A nanobody against guanylate kinase, change by change

The starting design was a 122-residue nanobody (VHH) set against guanylate kinase from Spirochaetota. Every structure and binding outcome described here was computed, not measured.

Target sequence: MNQRNIIIISAPSGTGKSSIIQLLLKSNPGFAFSISTTTRSPRPGEKEGKDYYFVSEEEFKGMIDRDEFVEWAQVHGNYYGTTRREVKRILSQNLMCLLDIDVQGAVNILKIYPDAKAVFILPPSLSELKKRLLKRGDTSLDQIELRLENAKKELAYISYYHYFVVNDDLGKAVHMIQTHIHEN

Starting nanobody: QVQLQESGGGLVQAGGSLRLSCAASGTIFSISLMGWYRQAPGKERELVASIISSGFLIYADSVKGRFTISRDNAKNTVYLQMNSLKPEDTAVYYCAVKARSSLGGRRIYLYWGQGTQVTVSS

Backbone model:
Amino acid sequence: MNQRNIIIISAPSGTGKSSIIQLLLKSNPGFAFSISTTTRSPRPGEKEGKDYYFVSEEEFKGMIDRDEFVEWAQVHGNYYGTTRREVKRILSQNLMCLLDIDVQGAVNILKIYPDAKAVFILPPSLSELKKRLLKRGDTSLDQIELRLENAKKELAYISYYHYFVVNDDLGKAVHMIQTHIHEN
Amino acid sequence: QVQLQESGGGLVQAGGSLRLSCAASGTIFSISLMGWYRQAPGKERELVASIISSGFLIYADSVKGRFTISRDNAKNTVYLQMNSLKPEDTAVYYCAVKARSSLGGRRIYLYWGQGTQVTVSS
Repeated sequence: MNQRNIIIISAPSGTGKSSIIQLLLKSNPGFAFSISTTTRSPRPGEKEGKDYYFVSEEEFKGMIDRDEFVEWAQVHGNYYGTTRREVKRILSQNLMCLLDIDVQGAVNILKIYPDAKAVFILPPSLSELKKRLLKRGDTSLDQIELRLENAKKELAYISYYHYFVVNDDLGKAVHMIQTHIHEN
Repeated sequence: QVQLQESGGGLVQAGGSLRLSCAASGTIFSISLMGWYRQAPGKERELVASIISSGFLIYADSVKGRFTISRDNAKNTVYLQMNSLKPEDTAVYYCAVKARSSLGGRRIYLYWGQGTQVTVSS
């Protein structure tokens, strides 16, 4: 298994990680995003094995007990995880495996896959991140402060990451990530 | 390989100041991160301050406004100016440098200094 084809991407909320991942996937047919396993019910239009692998909570907990996940978390009462099998599936196709993972999951994955490439996406500054969150207007001041505190906690983990990319210009950020992941 | 040499620790009264230095030497292609961590007896090592190659600065909340991280890229040296020191700042301070080695496949590694003791008396 070529662990150097595993790419971990982490970023504070509001940094534009989703836009970067979308453009990476669109621009690079050799990249694949891992299909998550979830206990959430499918929404209209979602397909098994394409959007998610949908399982029951009992199945998910059984998979935890059997050590089938490289990482998992509970979000808003539902479980989400990345299976070892899914990572192996992507790598067996000679594709770059993109993992959208928080800092805790990244630390755990790097223990399993020490040769994986970990990218941390940064805002230009914490003040700029605050401005972006305020500009959206759909988040209360209490929620903005919570997101900023979480961002500070995530920044304590940057020493685990190999590459640091400031997202000031989307195209430049994507180009820098492509340059880093094609380097040894 | 990369070697780190810390200096500037010692004993100081509360309210005093110290300046830590850490010089990186050896086979270095590039440095992506330089920082300071600390470990008090019986506690886990914690981030104090970091500076990444882009200039982005990170400070622990407990030291913000009192400590200033800076670097001299020509000397591969990072500094920590510690002002308004408190007894709670007493710890072994470790330099951390994440660097791409010029050996092998230019892999990126995290290097640690040996640590320098800072003791703040009340």

Numbering runs sequentially along each chain, not by an antibody scheme, and residues are the nanobody's unless identified as the target's. In the starting model, L33 of CDR1 and I52, F56 and I58 of CDR2 covered a hydrophobic patch formed by target L122, L155, I158 and F164. In CDR3, K98 hydrogen-bonded to the backbone of target S159 and Y161, and I108 lay against target H162 and Y163. From the framework, Y37 hydrogen-bonded to target S159 and D61 formed a salt bridge with target K152. This was the first working design, the one to which changes were applied and compared.

In trial 1, S32→R/R107→N was predicted to favor binding. In CDR1, serine had touched only target F164, whereas the longer arginine also lay along target Y163 and formed a salt bridge with target E183. In CDR3, N107 made no lasting contact, giving up a salt bridge with target D115 but removing a positive charge from beside target R4. Either change could account for the gain, and both were carried forward.

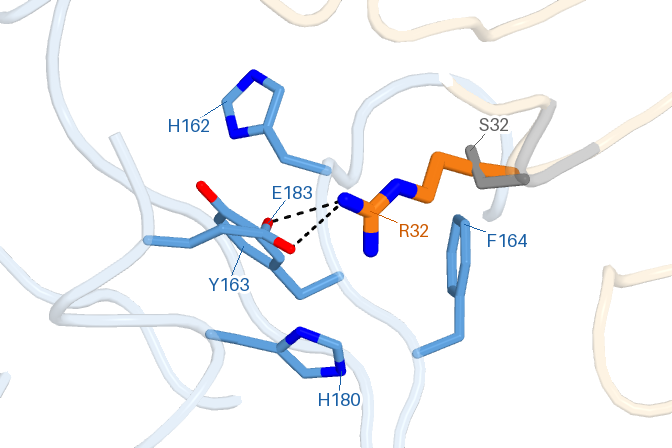
S32→R near target Y163, F164 and E183, with the old side chain gray, the new one orange and target residues blue. The close-ups each come from a single predicted structure, whose polar contacts are dashed; only those that persist from model to model count as bonds in the text.

Trial 2 made L33→S/F56→R, and predicted affinity worsened sharply. L33 had rested on target I158 and F164, and F56 on target L122, P124, S125 and L155. The variant could not be placed reliably, so its contacts are unknown. A small polar group and a charge probably make poor cover for this largely nonpolar surface.

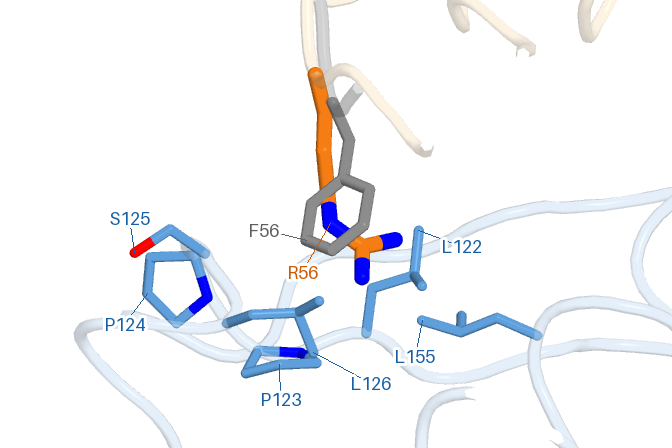
F56→R, overlaid on the earlier design's pose, near target L122, P124, S125 and L155.

In trial 3, S50→D/L110→S was a large loss for modelled binding. S50 in CDR2 had only grazed target I158, and L110 in CDR3 had leaned on target S159. No dependable pose emerged. Aspartate may have brought a charge too near the hydrophobic patch, or serine may have been too short to replace leucine.

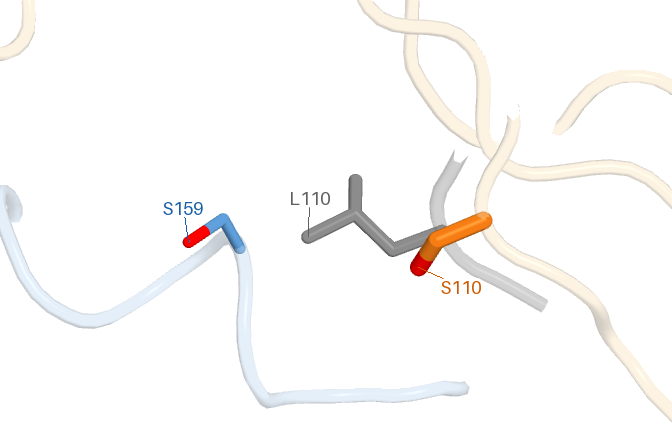
L110→S beside target S159.

Applied to the working design in trial 4, F56→R/R106→Y/I108→V strongly disfavored predicted binding. Besides replacing the ring at 56, it shortened the side chain lying on target H162 and Y163 and removed R106, which had touched target R4 and D115 and hydrogen-bonded to the backbone of target P114. The model found no convincing placement. Arginine at 56 was again a suspect, though it had not been tested alone.

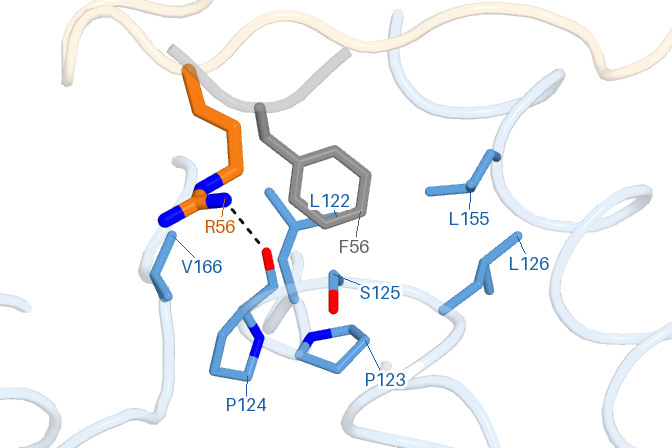
F56→R among target L122, P124, L155 and V166.

Trial 5 made I52→L, and predicted affinity was essentially maintained. Isoleucine at this CDR2 position had contacted target L122 and F164, and leucine touched those and target I158. The patch seemed to accept either shape of a medium-sized aliphatic side chain. The working design kept I52.

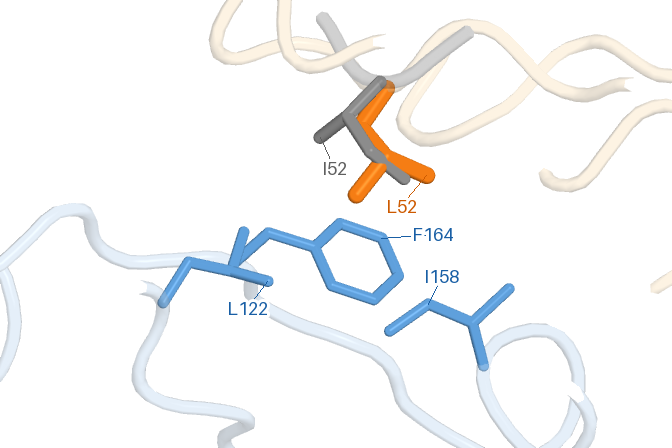
I52→L beside target L122, I158 and F164.

In trial 6, F56→I/I58→V/L103→A was a large predicted loss, and the variant had no reliable pose. F56 and I58 had both touched target L155, with I58 also reaching target I158, while L103 in CDR3 had merely brushed target N184. All three replacements were nonpolar but smaller, which suggests that hydrophobic character is not enough without the right size and shape.

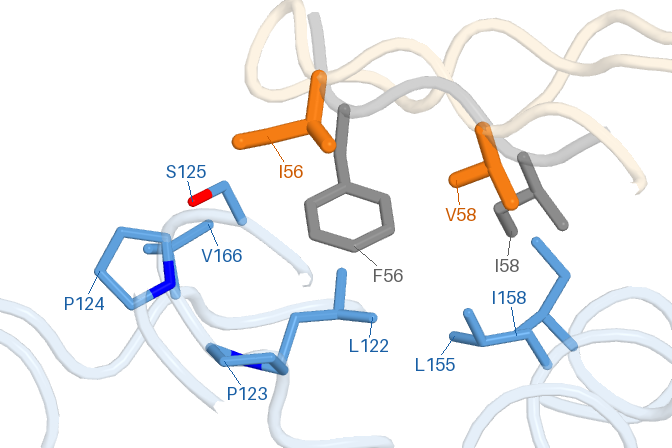
F56→I/I58→V near target L122, P124, L155 and I158.

In trial 7, F56→V alone was computed to strongly disfavor binding. Phenylalanine had spread across target L122, P124, S125 and L155, and with valine the nanobody could no longer be placed with confidence. A short, branched side chain presumably cannot span that surface as a flat ring does. Position 56 was therefore able to cause a large loss by itself.

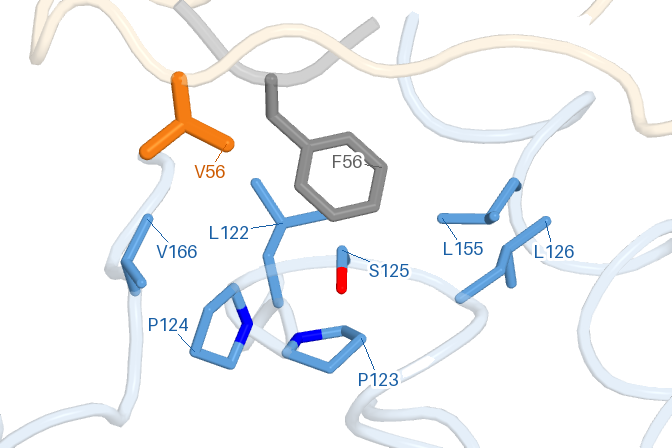
F56→V near target L122, P124, S125 and L155.

Trial 8 introduced F56→Y, and expected affinity stayed about level. Tyrosine kept the contact with target L122 and traded the rest of phenylalanine's packing for a hydrogen bond to the backbone of target P123. Set beside valine, this points to the aromatic ring as the useful feature. F56 stayed in the working design.

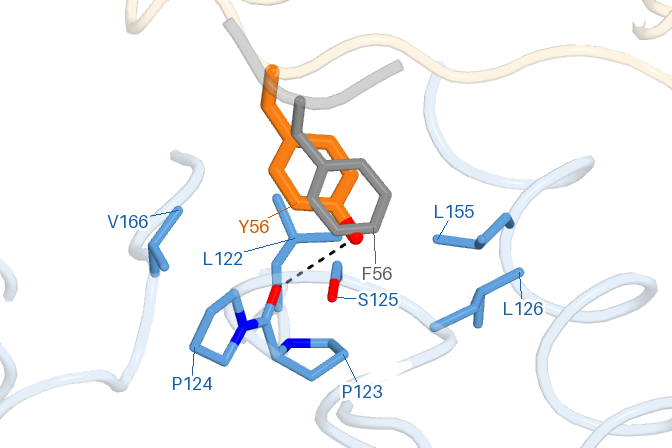
F56→Y beside target L122, P123, P124 and S125.

In trial 9, G104→P was a gain for predicted binding. Glycine at this CDR3 position had only skimmed target N184, and proline made no persistent contact, so direct packing does not explain the result. Elsewhere in the loop, R100 gained a hydrogen bond to target Y163. Proline restricts a backbone that glycine leaves flexible, and it may have steadied CDR3 in a useful shape. P104 joined the working design.

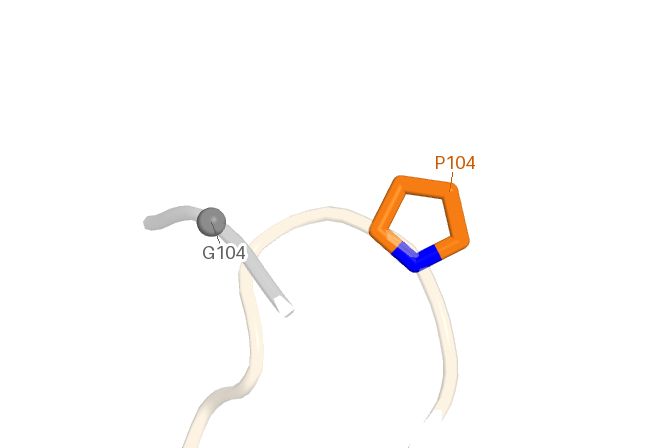
G104→P, with the old nanobody overlaid on the new pose and no target residue near enough to draw.

In trial 10, S54→R/I108→R weighed heavily against modelled binding. S54 in CDR2 had lightly touched target V166, and I108 had sat against the rings of target H162 and Y163. No trustworthy pose was found. A long, charged side chain may be hard to accommodate at either site, but the two effects cannot be separated.

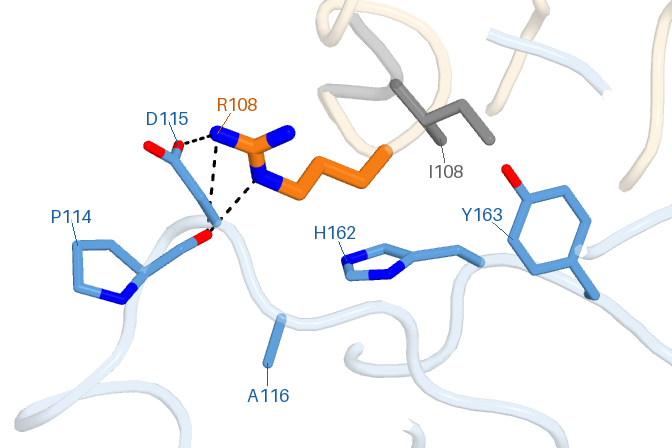
I108→R near target D115, A116, H162 and Y163.

Trial 11 made R32→S/R106→L, and predicted affinity was about unchanged. Serine kept the contact with target F164 but lost those with target Y163 and E183, while leucine at 106 made only slight contact with target N184, where arginine had rested. Either the salt bridge from R32 mattered less than it appeared to, or the second change offset its loss. Neither change was kept.

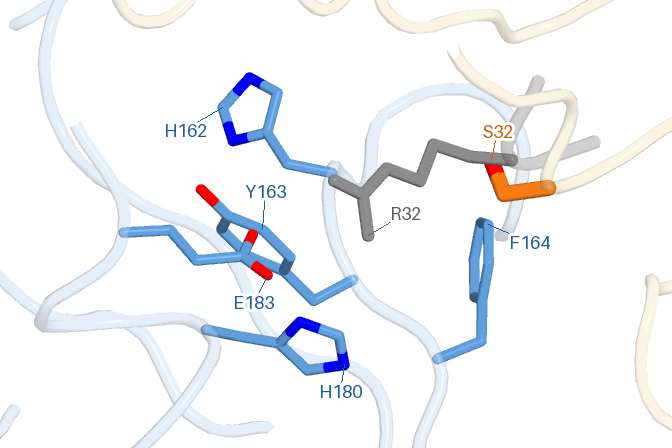
R32→S beside target Y163, F164 and E183.

In trial 12, R32→H/I52→L/I58→F was a loss for computed binding. Histidine stayed against target Y163 and F164 but exchanged the salt bridge for a hydrogen bond to the backbone of target H162. L52 touched target L122 and F164, and the bulkier F58 reached target L126, K152 and L155. Both positions had let go of target I158. Since I52→L had been neutral alone, the changes at 32 and 58 are the likelier causes.

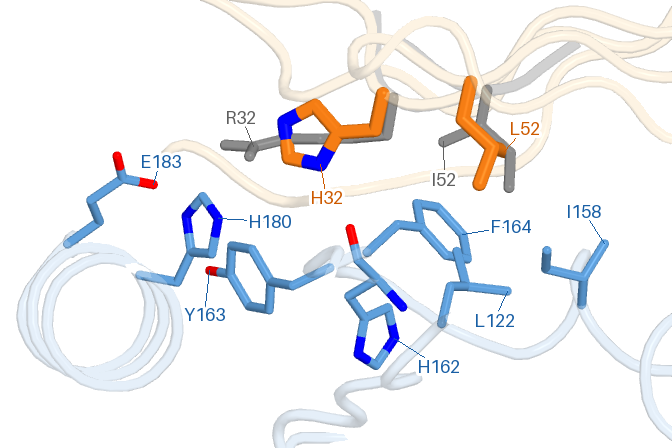
R32→H/I52→L near target L122, I158, H162, F164 and E183.

Applied to the working design in trial 13, R32→A/L33→D/F56→N was predicted to disfavor binding severely, and no credible pose remained. The changes removed the arginine paired with target E183, put an acid where leucine had covered target I158 and F164, and replaced the ring along target L122 to S125 with a small amide. The loss of so much nonpolar contact is a plausible explanation.

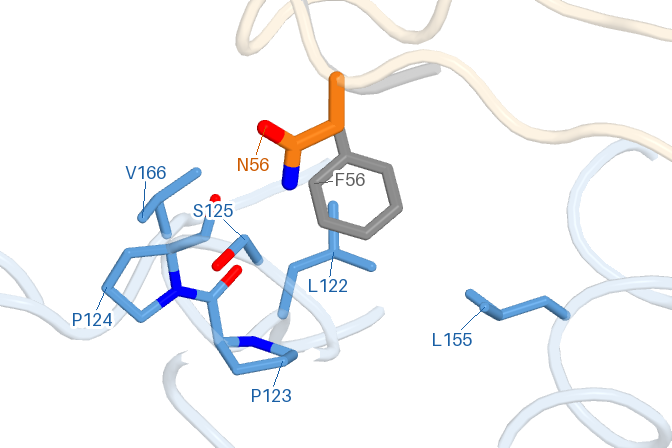
F56→N, overlaid on the earlier design's pose, near target L122, P123, P124 and L155.

Trial 14 made I52→L/F56→Y/I108→P, and predicted affinity improved. L52 held on to target F164 but not target I158. Y56 lay against target L122 and V166 and hydrogen-bonded to the backbone of target P123. P108 kept isoleucine's contacts with target H162 and Y163, while its neighbor N107 now touched target H162 and bonded to the backbone of target A116. Against this, R100 lost its bond to target Y163, and R106 came near the like charge of target R4. The first two changes had each been neutral in an earlier working design, so a loop reshaped by proline is a reasonable guess, but I108→P was never tried alone. All three were carried forward.

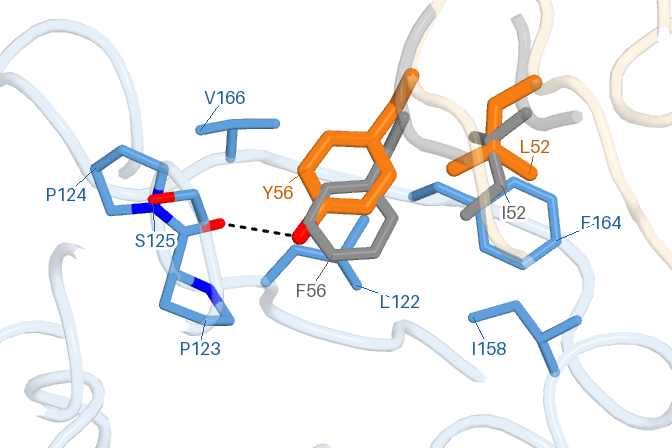
I52→L/F56→Y near target L122, P123, F164 and V166.

In trial 15, Y56→F was binding-neutral in the prediction. Phenylalanine gave up the hydrogen bond and the contact with target V166, but spread over target L122 to S125 and L155. L52 regained target I158, and R100 its bond to target Y163. As in trial 8, the two rings seemed interchangeable, and the working design kept Y56.

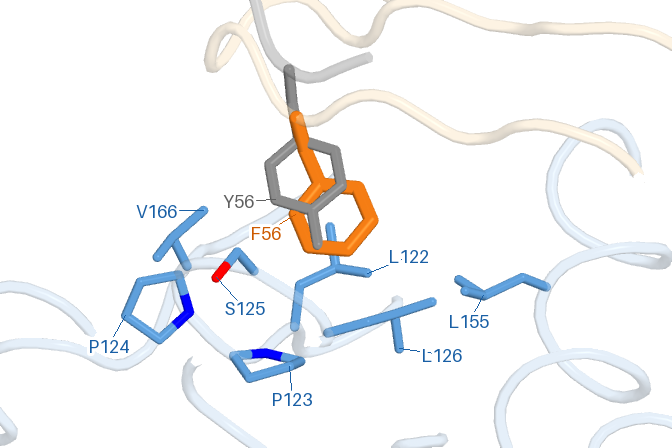
Y56→F beside target L122, P123, P124, L155 and V166.

In trial 16, L52→W/P108→W strongly disfavored modelled binding. Leucine had sat against target F164, and proline against target H162 and Y163. The variant could not be positioned reliably. Tryptophan is the largest side chain, and it probably needed more room than one or both sites offered.

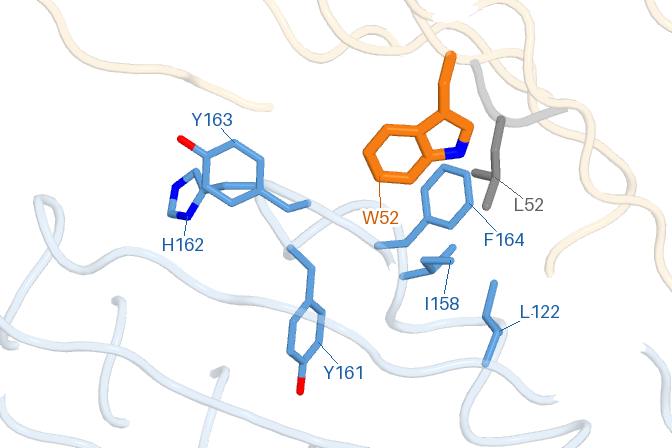
L52→W near target L122, I158 and F164.

Trial 17 made G105→S/R106→Y/N107→D, and expected affinity worsened. In CDR3, serine lost the hydrogen bond from glycine's backbone to target R4. Tyrosine removed the positive charge near that residue but scarcely reached target N184. D107 stayed against target H162 and gained a salt bridge with target K117 and hydrogen bonds to target Y163 and N184, while losing asparagine's bonds to the backbone of target D115 and A116. The lost backbone bonds, or glycine's freedom to turn, may have been worth more than these attractive new contacts.

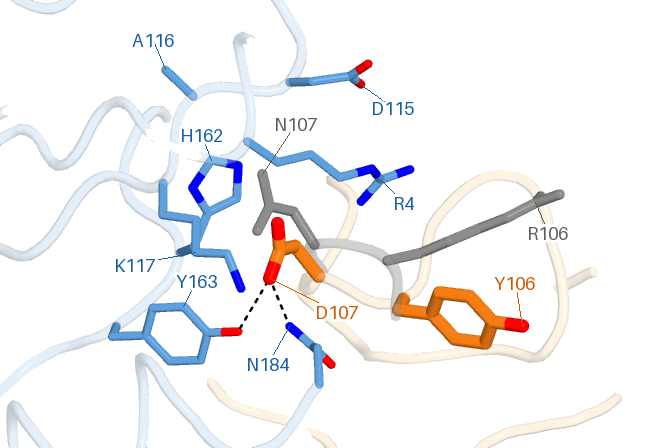
R106→Y/N107→D near target R4, K117, H162, Y163 and N184.

In trial 18, Y56→R/I58→N/L110→Y was a large loss for predicted binding, leaving no dependable pose. Arginine replaced the ring on target L122 and V166, asparagine replaced the aliphatic cover on target L155 and I158, and tyrosine added bulk where leucine had met target S159. The result fits the other losses that followed removal of the ring at 56, though any of the three changes could have contributed.

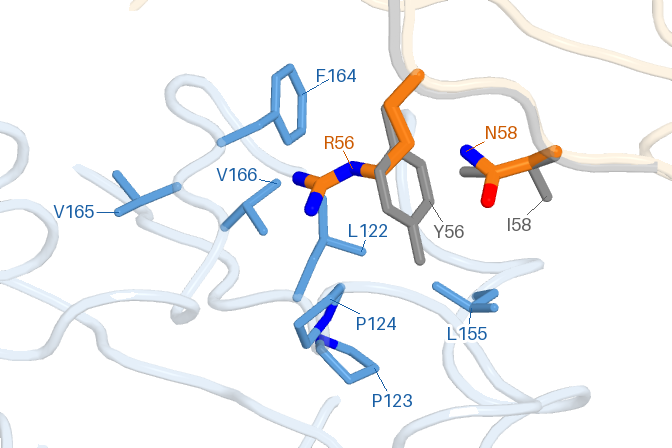
Y56→R/I58→N, overlaid on the earlier design's pose, near target L122, P123, L155 and V166.

The best design overall was the one from trial 14. It carried S32→R/I52→L/F56→Y/G104→P/R107→N/I108→P, had a confidently modelled interface, and was predicted to bind far better than the start.

Final nanobody: QVQLQESGGGLVQAGGSLRLSCAASGTIFSIRLMGWYRQAPGKERELVASILSSGYLIYADSVKGRFTISRDNAKNTVYLQMNSLKPEDTAVYYCAVKARSSLPGRNPYLYWGQGTQVTVSS

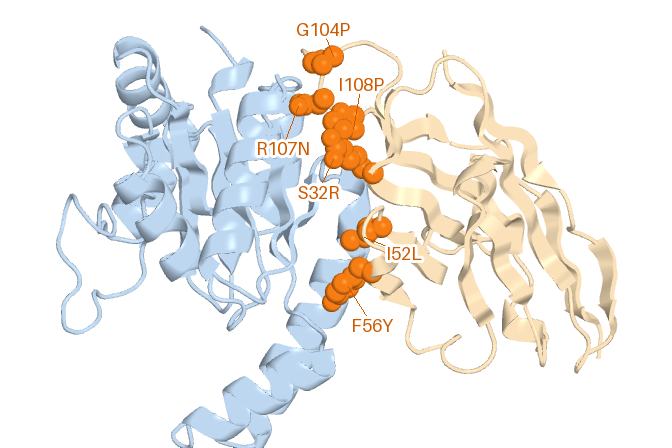
The whole final complex, with the target pale blue, the nanobody pale orange and side chains that differ from the start as orange spheres.

The predictions favored, above all, well-fitted nonpolar cover for target L122, L155, I158 and F164. The clearest preference was for an aromatic ring at nanobody position 56, where phenylalanine and tyrosine served about equally and every variant with anything else fared far worse. Around it, the favored designs had leucine at 33, leucine or isoleucine at 52 and isoleucine at 58, although 33 and 58 were only changed in combinations. They also kept leucine at 110 against target S159, and a compact proline or isoleucine at 108 against target H162 and Y163.

Around that core, the predictions favored proline at 104, probably for loop shape, and a CDR3 in which G105 and N107 made hydrogen bonds involving backbone atoms. Arginine at 32 suited target E183 but did not appear essential, and the polar contacts of Y37, D61 and K98 went untested. The combinations to avoid were those that put charged or small polar residues on the hydrophobic patch, shrank the side chains covering it, or placed tryptophans at 52 and 108. A new salt bridge at the edge was no guarantee of better predicted binding.